Fitting a helical minibinder to an Inovirus Gp2 family protein

A site made mostly of loops poses a chemical problem: charged side chains, exposed backbone and nonpolar patches lie close together, and a binder must compensate for the water it displaces from polar groups. Here that site belongs to an Inovirus Gp2 family protein from Marinobacter, and the binder is a 70-residue helical protein. Every structure and binding outcome described here is computed, not measured.

Target sequence: MEPLTMTNPYNMPLTTEGMFKSMPLLPKHGPYIESYLERIEGTINQAAINHPHSIAIRIDLRLPCWYDWRNEAGRPLFNRFIDSLKAKIKAYGKSLSRQGKRFHPTKVGFIWCREFTNPNYPHYHCILFFNKQTFRGLGELGIGSTGLYGMISGAWCSALNCGQIEGDGLIHIPQNCLYHLRQGEPYDDLFKRASYLAKQSSKVWGLASHNFGTSRR

Starting binder sequence: NKLEELKEIKIRVQNIMEGVVDIFRVLIPNADGVTAEELKKLFLYIARRYQLLLEIIDELIEKEEEKEDQ

In silico complex, binder last:
Amino acid sequence: MEPLTMTNPYNMPLTTEGMFKSMPLLPKHGPYIESYLERIEGTINQAAINHPHSIAIRIDLRLPCWYDWRNEAGRPLFNRFIDSLKAKIKAYGKSLSRQGKRFHPTKVGFIWCREFTNPNYPHYHCILFFNKQTFRGLGELGIGSTGLYGMISGAWCSALNCGQIEGDGLIHIPQNCLYHLRQGEPYDDLFKRASYLAKQSSKVWGLASHNFGTSRR
Amino acid sequence: NKLEELKEIKIRVQNIMEGVVDIFRVLIPNADGVTAEELKKLFLYIARRYQLLLEIIDELIEKEEEKEDQ
């Protein structure tokens, strides 16, 4: 039985180069896990196939200090988050229909990783993809938001089984978080931003739960 | 450097809060129902302030990382 470690015990190939398939990587965060970069590329390509124009939103998801992240009973936390987000988007579409407004369907694409400041404090980095016709951006931020931010925040709170007050401050929106993705156009800036999620540093190995994941469709 | 100092500060703040959590995990089960409810409210108030502090630290870290990525 191998102990938990922050080193990569599976000999996954790494890259220290500044490029991946002619796309730049962030310069200060290597080495990168090559298979994770391949998954990121595949997910961005799939998002570009899914809609003629998508937005990609880079966000961070924090855990409350009282959340027992070591308890892995039931469905994984990020899966619960995505399921809740999809349900909130469906409810939003029904609300628009009741108002006589057109709802443009969207797939919800994602790339996520779990990282630790030290072994006791996990956090999530993610990128979410949406049809630009459905959402133009996050909308109003903060408590009481009724736009996409509010749906994301509510979904995270729902996955954590906490109220909005308890969950305030758990979603971090980095500067320059919004990217546009059009079918057939290069996405170097988005890929460079996303490469952060593929860095080997701060990942923990040997847990039953995964430290990285992507949507497949 | 400044980025590493900020990351160390974050770890120290998280460790302090872990101590607070440990204290309340002892206090709350050992209190009667009325007192336990007030202790839970106090803990949530403290946890909210801690989350706000982490937000500030993360914004500072992000700013420093952006400088290094240019």

Each variant is compared with the working design, the best so far. All mutations are in the binder, and target residues are labelled as such.

1. What do p.Gln51Asn and p.Glu55Asn do in helix 2? Result: The modelled interaction gets much stronger, and both mutations enter the working design. Gln51 rests against target Leu170; Asn51 keeps that contact, adds target Gly169, and forms backbone-mediated hydrogen bonds with target Arg62 and Asp168. Position 55 trades a salt bridge to target Arg62 for hydrogen bonds to that arginine and the target Gly169 backbone, and meets target His172. Short amides appear to suit this exposed backbone, though their separate contributions are unresolved.

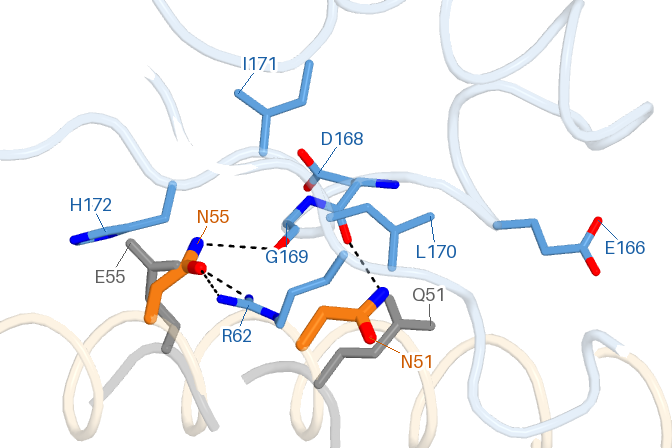
Mutations p.Gln51Asn and p.Glu55Asn near target Arg62, Asp168 and Gly169, with old side chains gray, new ones orange and target residues blue. Only one of the repeated predictions is pictured each time, with dashes for its possible hydrogen bonds; the text follows the consensus of the predictions, so the two can differ.

2. How does p.Asn55Phe fare? Result: The modelled interaction becomes much weaker. No reliable placement emerges for the binder, so its new contacts are unknown. Phenylalanine's ring cannot reproduce asparagine's hydrogen bonds to target Arg62 and Gly169, a likely cause.

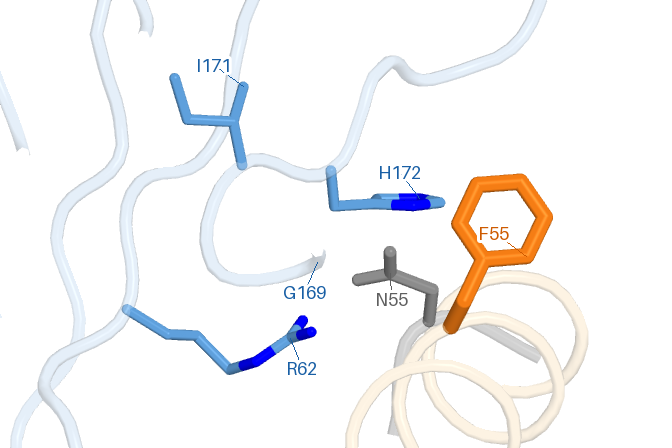
Mutation p.Asn55Phe, overlaid on the working design's pose, with target Arg62, Gly169 and His172.

3. What follows from p.Ile11Val in helix 1 with p.Arg48Asn in helix 2? Result: The predicted interaction weakens. Val11 still meets target Asn118 and adds target Thr117, but Asn48 gives up arginine's salt bridge to target Asp168 and finds no lasting partner. The lost charge pair is a plausible explanation, although neither mutation is tested alone.

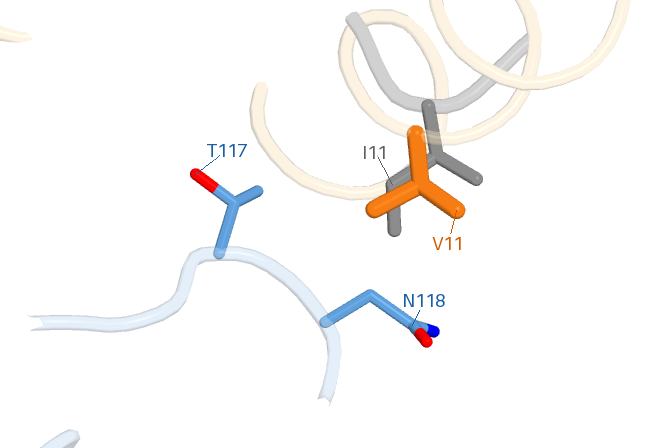
Mutation p.Ile11Val beside target Thr117 and Asn118.

4. What does p.Gln14Arg do in helix 1? Result: It weakens the modelled interaction. Gln14 lies against target Tyr121 and hydrogen-bonds to target Asn118, whereas Arg14 retains only the tyrosine contact. The smaller, neutral amide seems better matched to this loop.

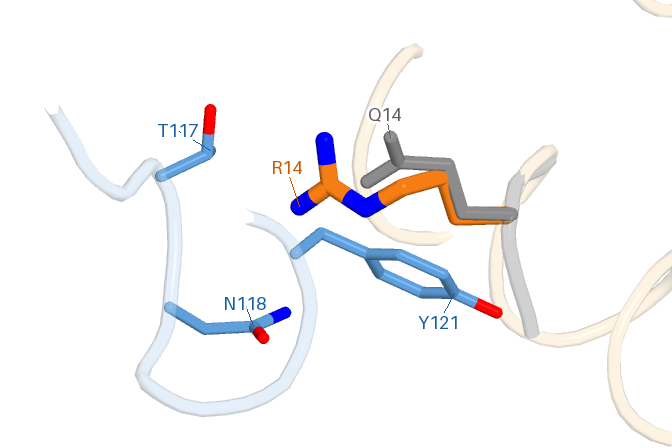
Mutation p.Gln14Arg with target Asn118 and Tyr121.

5. What happens with p.Asn55Trp and p.Glu62Gln? Result: The modelled interaction is far weaker. The binder sits differently, with Trp55 against target Gln175 instead of target Arg62 and Gly169, while position 62 moves from target Pro174 to target Asn176. The bulky indole may not fit where asparagine does.

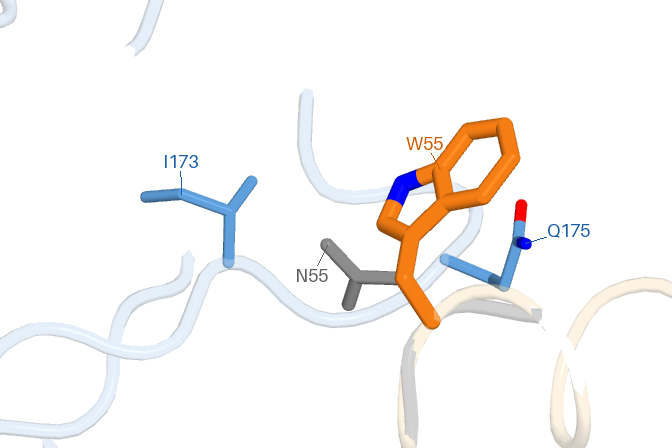
Mutation p.Asn55Trp near target Ile173 and Gln175, with the earlier binder overlaid on the new pose.

6. How do p.Glu62Leu and p.Glu65Tyr fare, late in helix 2? Result: Predicted binding weakens sharply. In the working design, Glu62 touches target Pro174 and Glu65 hydrogen-bonds to target Tyr196. The variant cannot be placed with confidence, so its contacts offer no explanation.

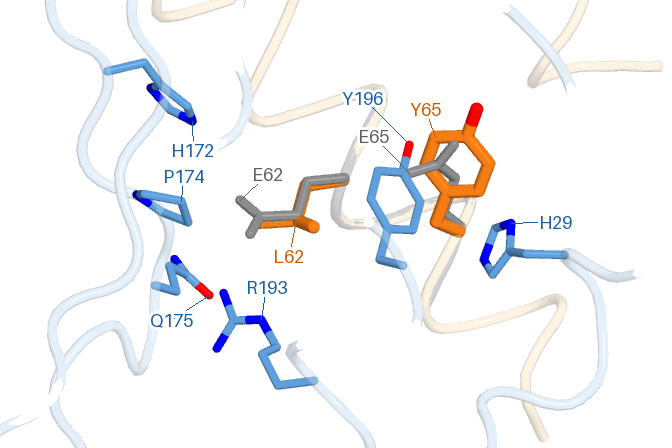
Mutations p.Glu62Leu and p.Glu65Tyr, overlaid on the working design's pose, near target His29, Pro174 and Tyr196.

7. What about p.Asn51Glu with p.Asp58Ile? Result: The pair makes the modelled interaction much weaker. Glu51 gains a salt bridge to target Arg62 but loses the hydrogen bond to the target Asp168 backbone. Ile58 touches the same arginine without aspartate's salt bridge. The new charge pair apparently cannot repay the losses.

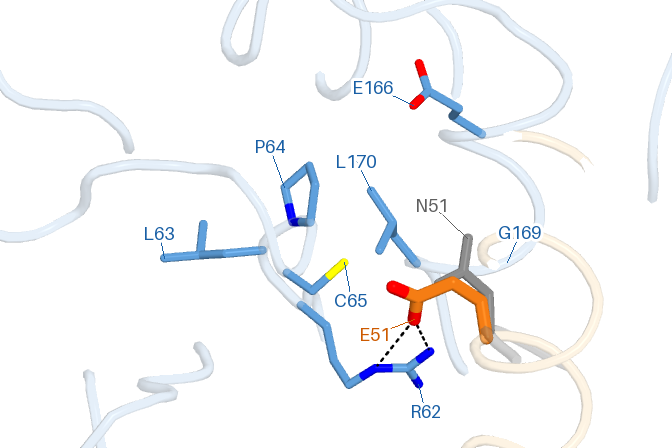
Mutation p.Asn51Glu among target Arg62, Gly169 and Leu170.

8. What is the effect of p.Glu62Asp? Result: The modelled interaction gets stronger, and Asp62 joins the working design. Where glutamate leans on target Pro174, the shorter aspartate hydrogen-bonds to target His172. That bond seems to outweigh any repulsion from nearby target Asp60.

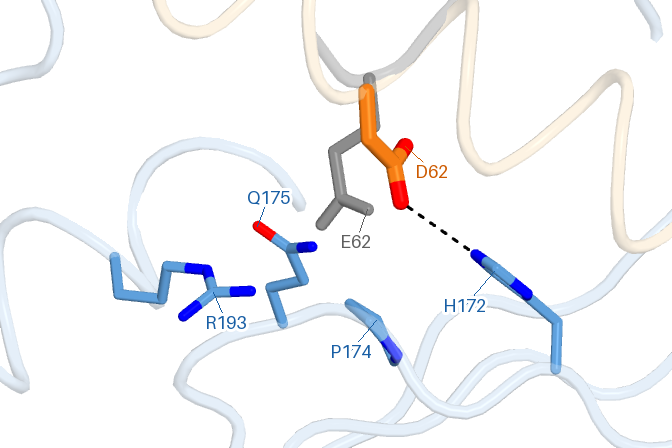
Mutation p.Glu62Asp beside target His172 and Pro174.

9. What comes of p.Leu44Ile and p.Asn55Glu in helix 2? Result: A much weaker modelled interaction follows. The binder shifts, and Ile44 reaches beyond target Glu166 to target Trp66, Gly169 and Leu170. Glu55 only grazes the target, losing asparagine's hydrogen bonds to target Arg62 and the loop backbone, which may explain the decline.

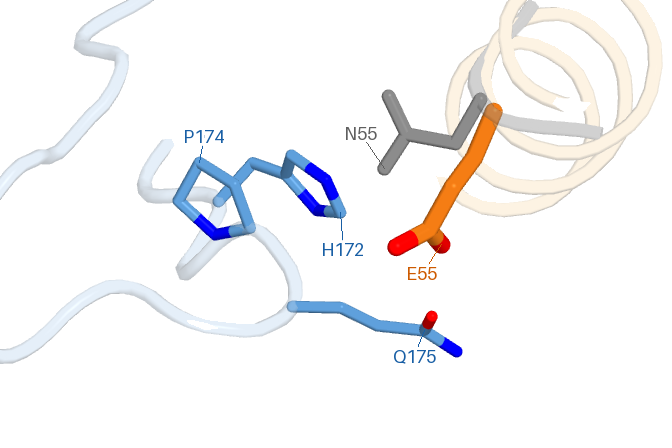
Mutation p.Asn55Glu near target His172, Pro174 and Gln175, with the earlier binder overlaid on the new pose.

10. How do p.Leu44Lys and p.Glu68Ile affect the design? Result: The modelled interaction is essentially unchanged, and neither is kept. Position 44 still touches target Glu166, and position 68, near the binder's end, still touches target Lys28. Both contacts seem tolerant of different chemistry.

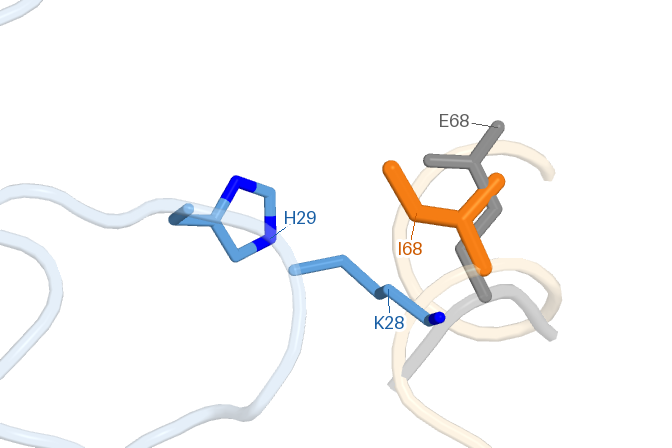
Mutation p.Glu68Ile with target Lys28 and His29.

11. What does p.Tyr50Leu do in helix 2? Result: The modelled interaction gets far weaker. Tyr50 lies against target Cys65, while leucine makes no persistent contact. The hydrogen bonds from Gln14 to target Asn118 and from Asn51 to target Asp168 also disappear, suggesting that the ring helps seat both helices.

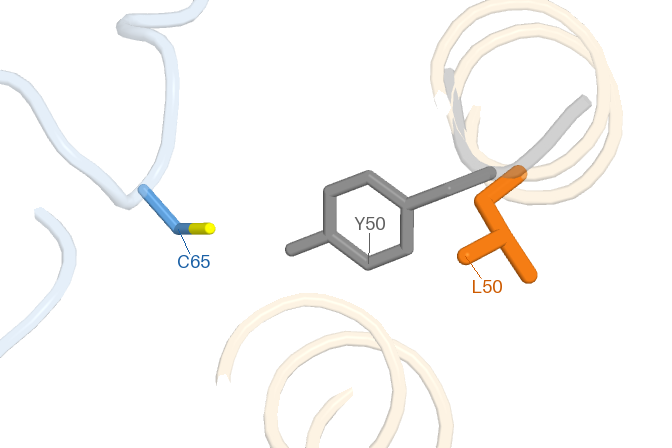
Mutation p.Tyr50Leu beside target Cys65.

12. What happens with the adjacent mutations p.Glu65Asp and p.Glu66Lys? Result: Predicted binding holds about level, and the working design stands. Position 65 exchanges a hydrogen bond to target Tyr196 for one to target His29. Glu66 only brushes target Gln175; Lys66 bonds to its backbone but approaches the positive target Arg193. Gains and costs may cancel.

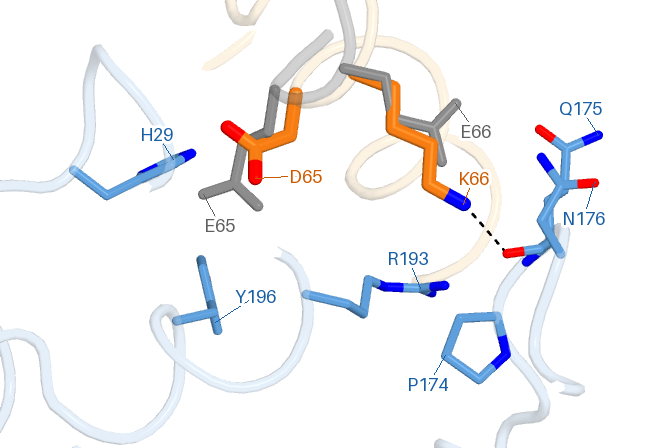
Mutations p.Glu65Asp and p.Glu66Lys with target His29, Gln175, Arg193 and Tyr196.

13. How does p.Asn51Glu fare alongside p.Glu59Phe? Result: The modelled interaction weakens greatly. Glu51 again swaps the bond to the target Asp168 backbone for a salt bridge to target Arg62. Phe59 touches target Gln175 but loses glutamate's hydrogen bond to it. Together with design 7, this casts suspicion on Glu51 without isolating it.

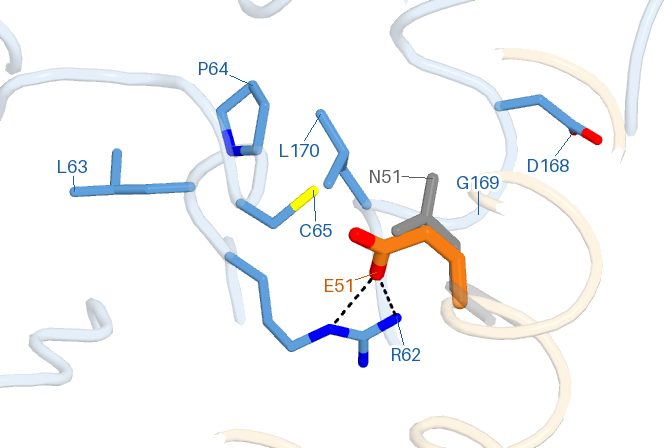
Mutation p.Asn51Glu near target Arg62, Asp168 and Leu170.

14. What does p.Asn55Ala change? Result: The modelled interaction gets weaker. Alanine scarcely reaches the target and loses the hydrogen bonds to target Arg62 and the backbone of target Gly169 and Ile171. Since so small a residue is unlikely to crowd the site, asparagine's contacts probably matter in themselves.

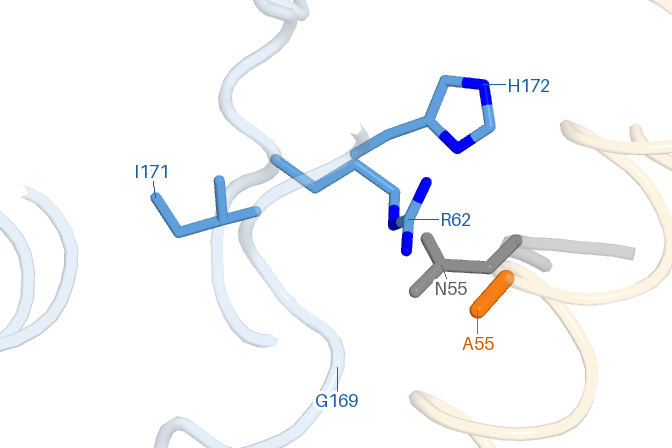
Mutation p.Asn55Ala with target Arg62, Gly169, Ile171 and His172.

15. What do p.Ile11Met and p.Leu54Val do, one on each helix? Result: Together they weaken the predicted interaction. Met11 only skims target Asn118, which isoleucine rests against, while Val54 keeps leucine's contact with target Arg62. Looser packing is possible, but contacts also appear elsewhere, leaving the cause unclear.

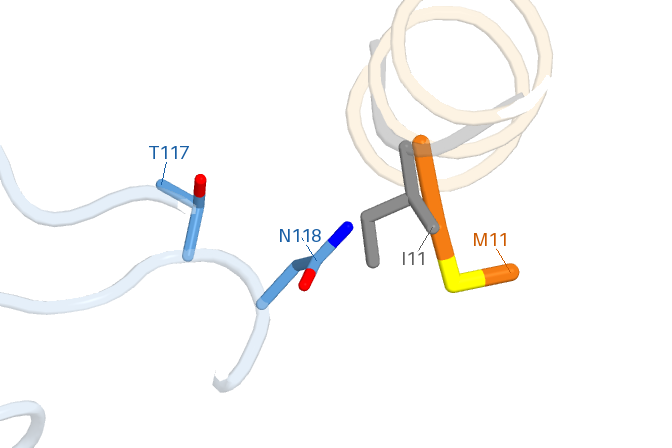
Mutation p.Ile11Met near target Thr117 and Asn118.

16. What follows from p.Glu18Lys in helix 1 and p.Leu52His in helix 2? Result: The modelled interaction grows stronger, and the working design takes both. The old residues hardly reach the target. Lys18 now lies against target Asn120 and Tyr121, and His52 hydrogen-bonds to target Asp168. Either or both may help by turning marginal contacts into firm ones.

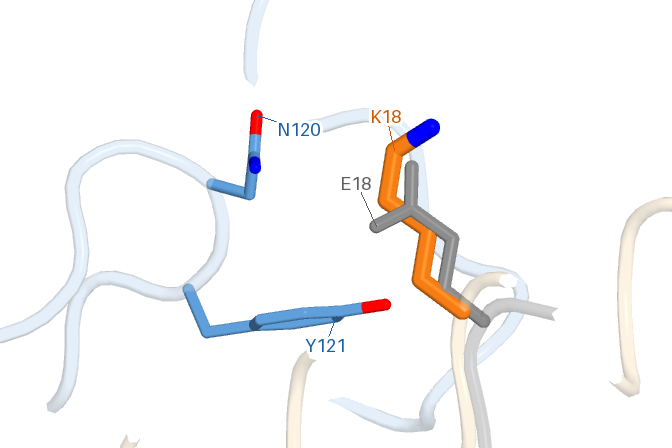
Mutation p.Glu18Lys beside target Asn120 and Tyr121.

17. How does p.Tyr50Ile fare? Result: The modelled interaction is weaker, so Tyr50 stays. Like leucine, isoleucine loses contact with target Cys65, and helix 1 gives up hydrogen bonds from Asn15 to target Asn118 and from Arg25 to target Trp66. Hydrophobicity alone seems insufficient without the ring's reach.

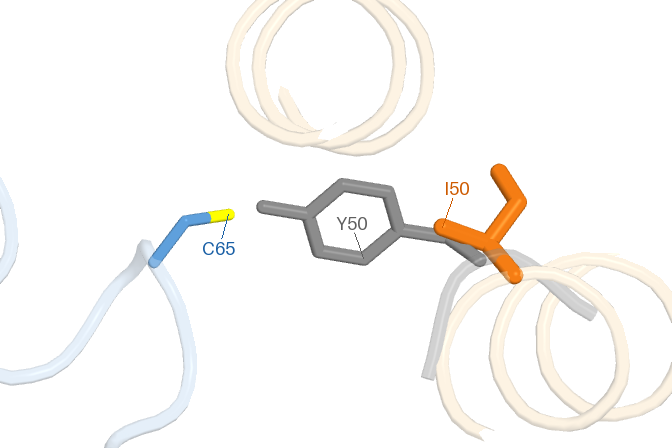
Mutation p.Tyr50Ile with target Cys65.

Design 16 is the best overall, carrying p.Glu18Lys, p.Gln51Asn, p.Leu52His, p.Glu55Asn and p.Glu62Asp. Its interface is confidently predicted, and its modelled interaction is much stronger than the starting binder's.

Final binder sequence: NKLEELKEIKIRVQNIMKGVVDIFRVLIPNADGVTAEELKKLFLYIARRYNHLLNIIDELIDKEEEKEDQ

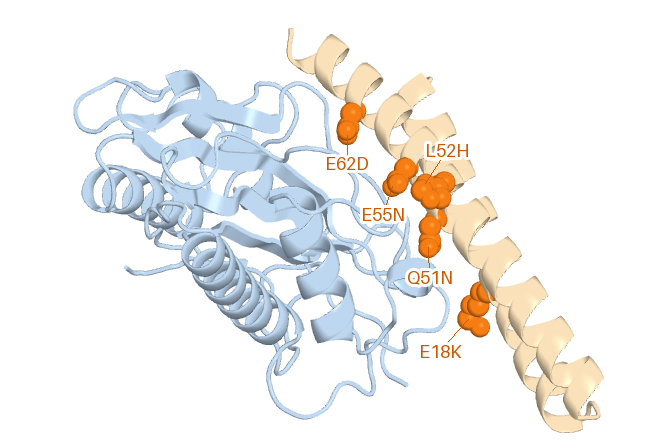
The whole final complex, with the target pale blue, the binder pale orange and side chains that differ from the start as orange spheres.

What does this target want from a binder? The predictions favor short polar side chains along helix 2: Asn51 and Asn55 to engage target Arg62 and the backbone around target Gly169, and Asp62 to hydrogen-bond to target His172. They also favor the Tyr50 ring against target Cys65 and the Gln14 amide beside target Asn118. With less certainty, because the evidence comes from paired mutations, they support Lys18 and His52, and keeping the salt bridges from Arg48 to target Asp168 and from Asp58 to target Arg62.

Binder positions 44, 66 and 68 appear more forgiving, as does position 65 when it stays acidic. The predictions argue against aromatic residues, glutamate or alanine at 55, branched aliphatic residues at 50, arginine at 14 and, probably, glutamate at 51.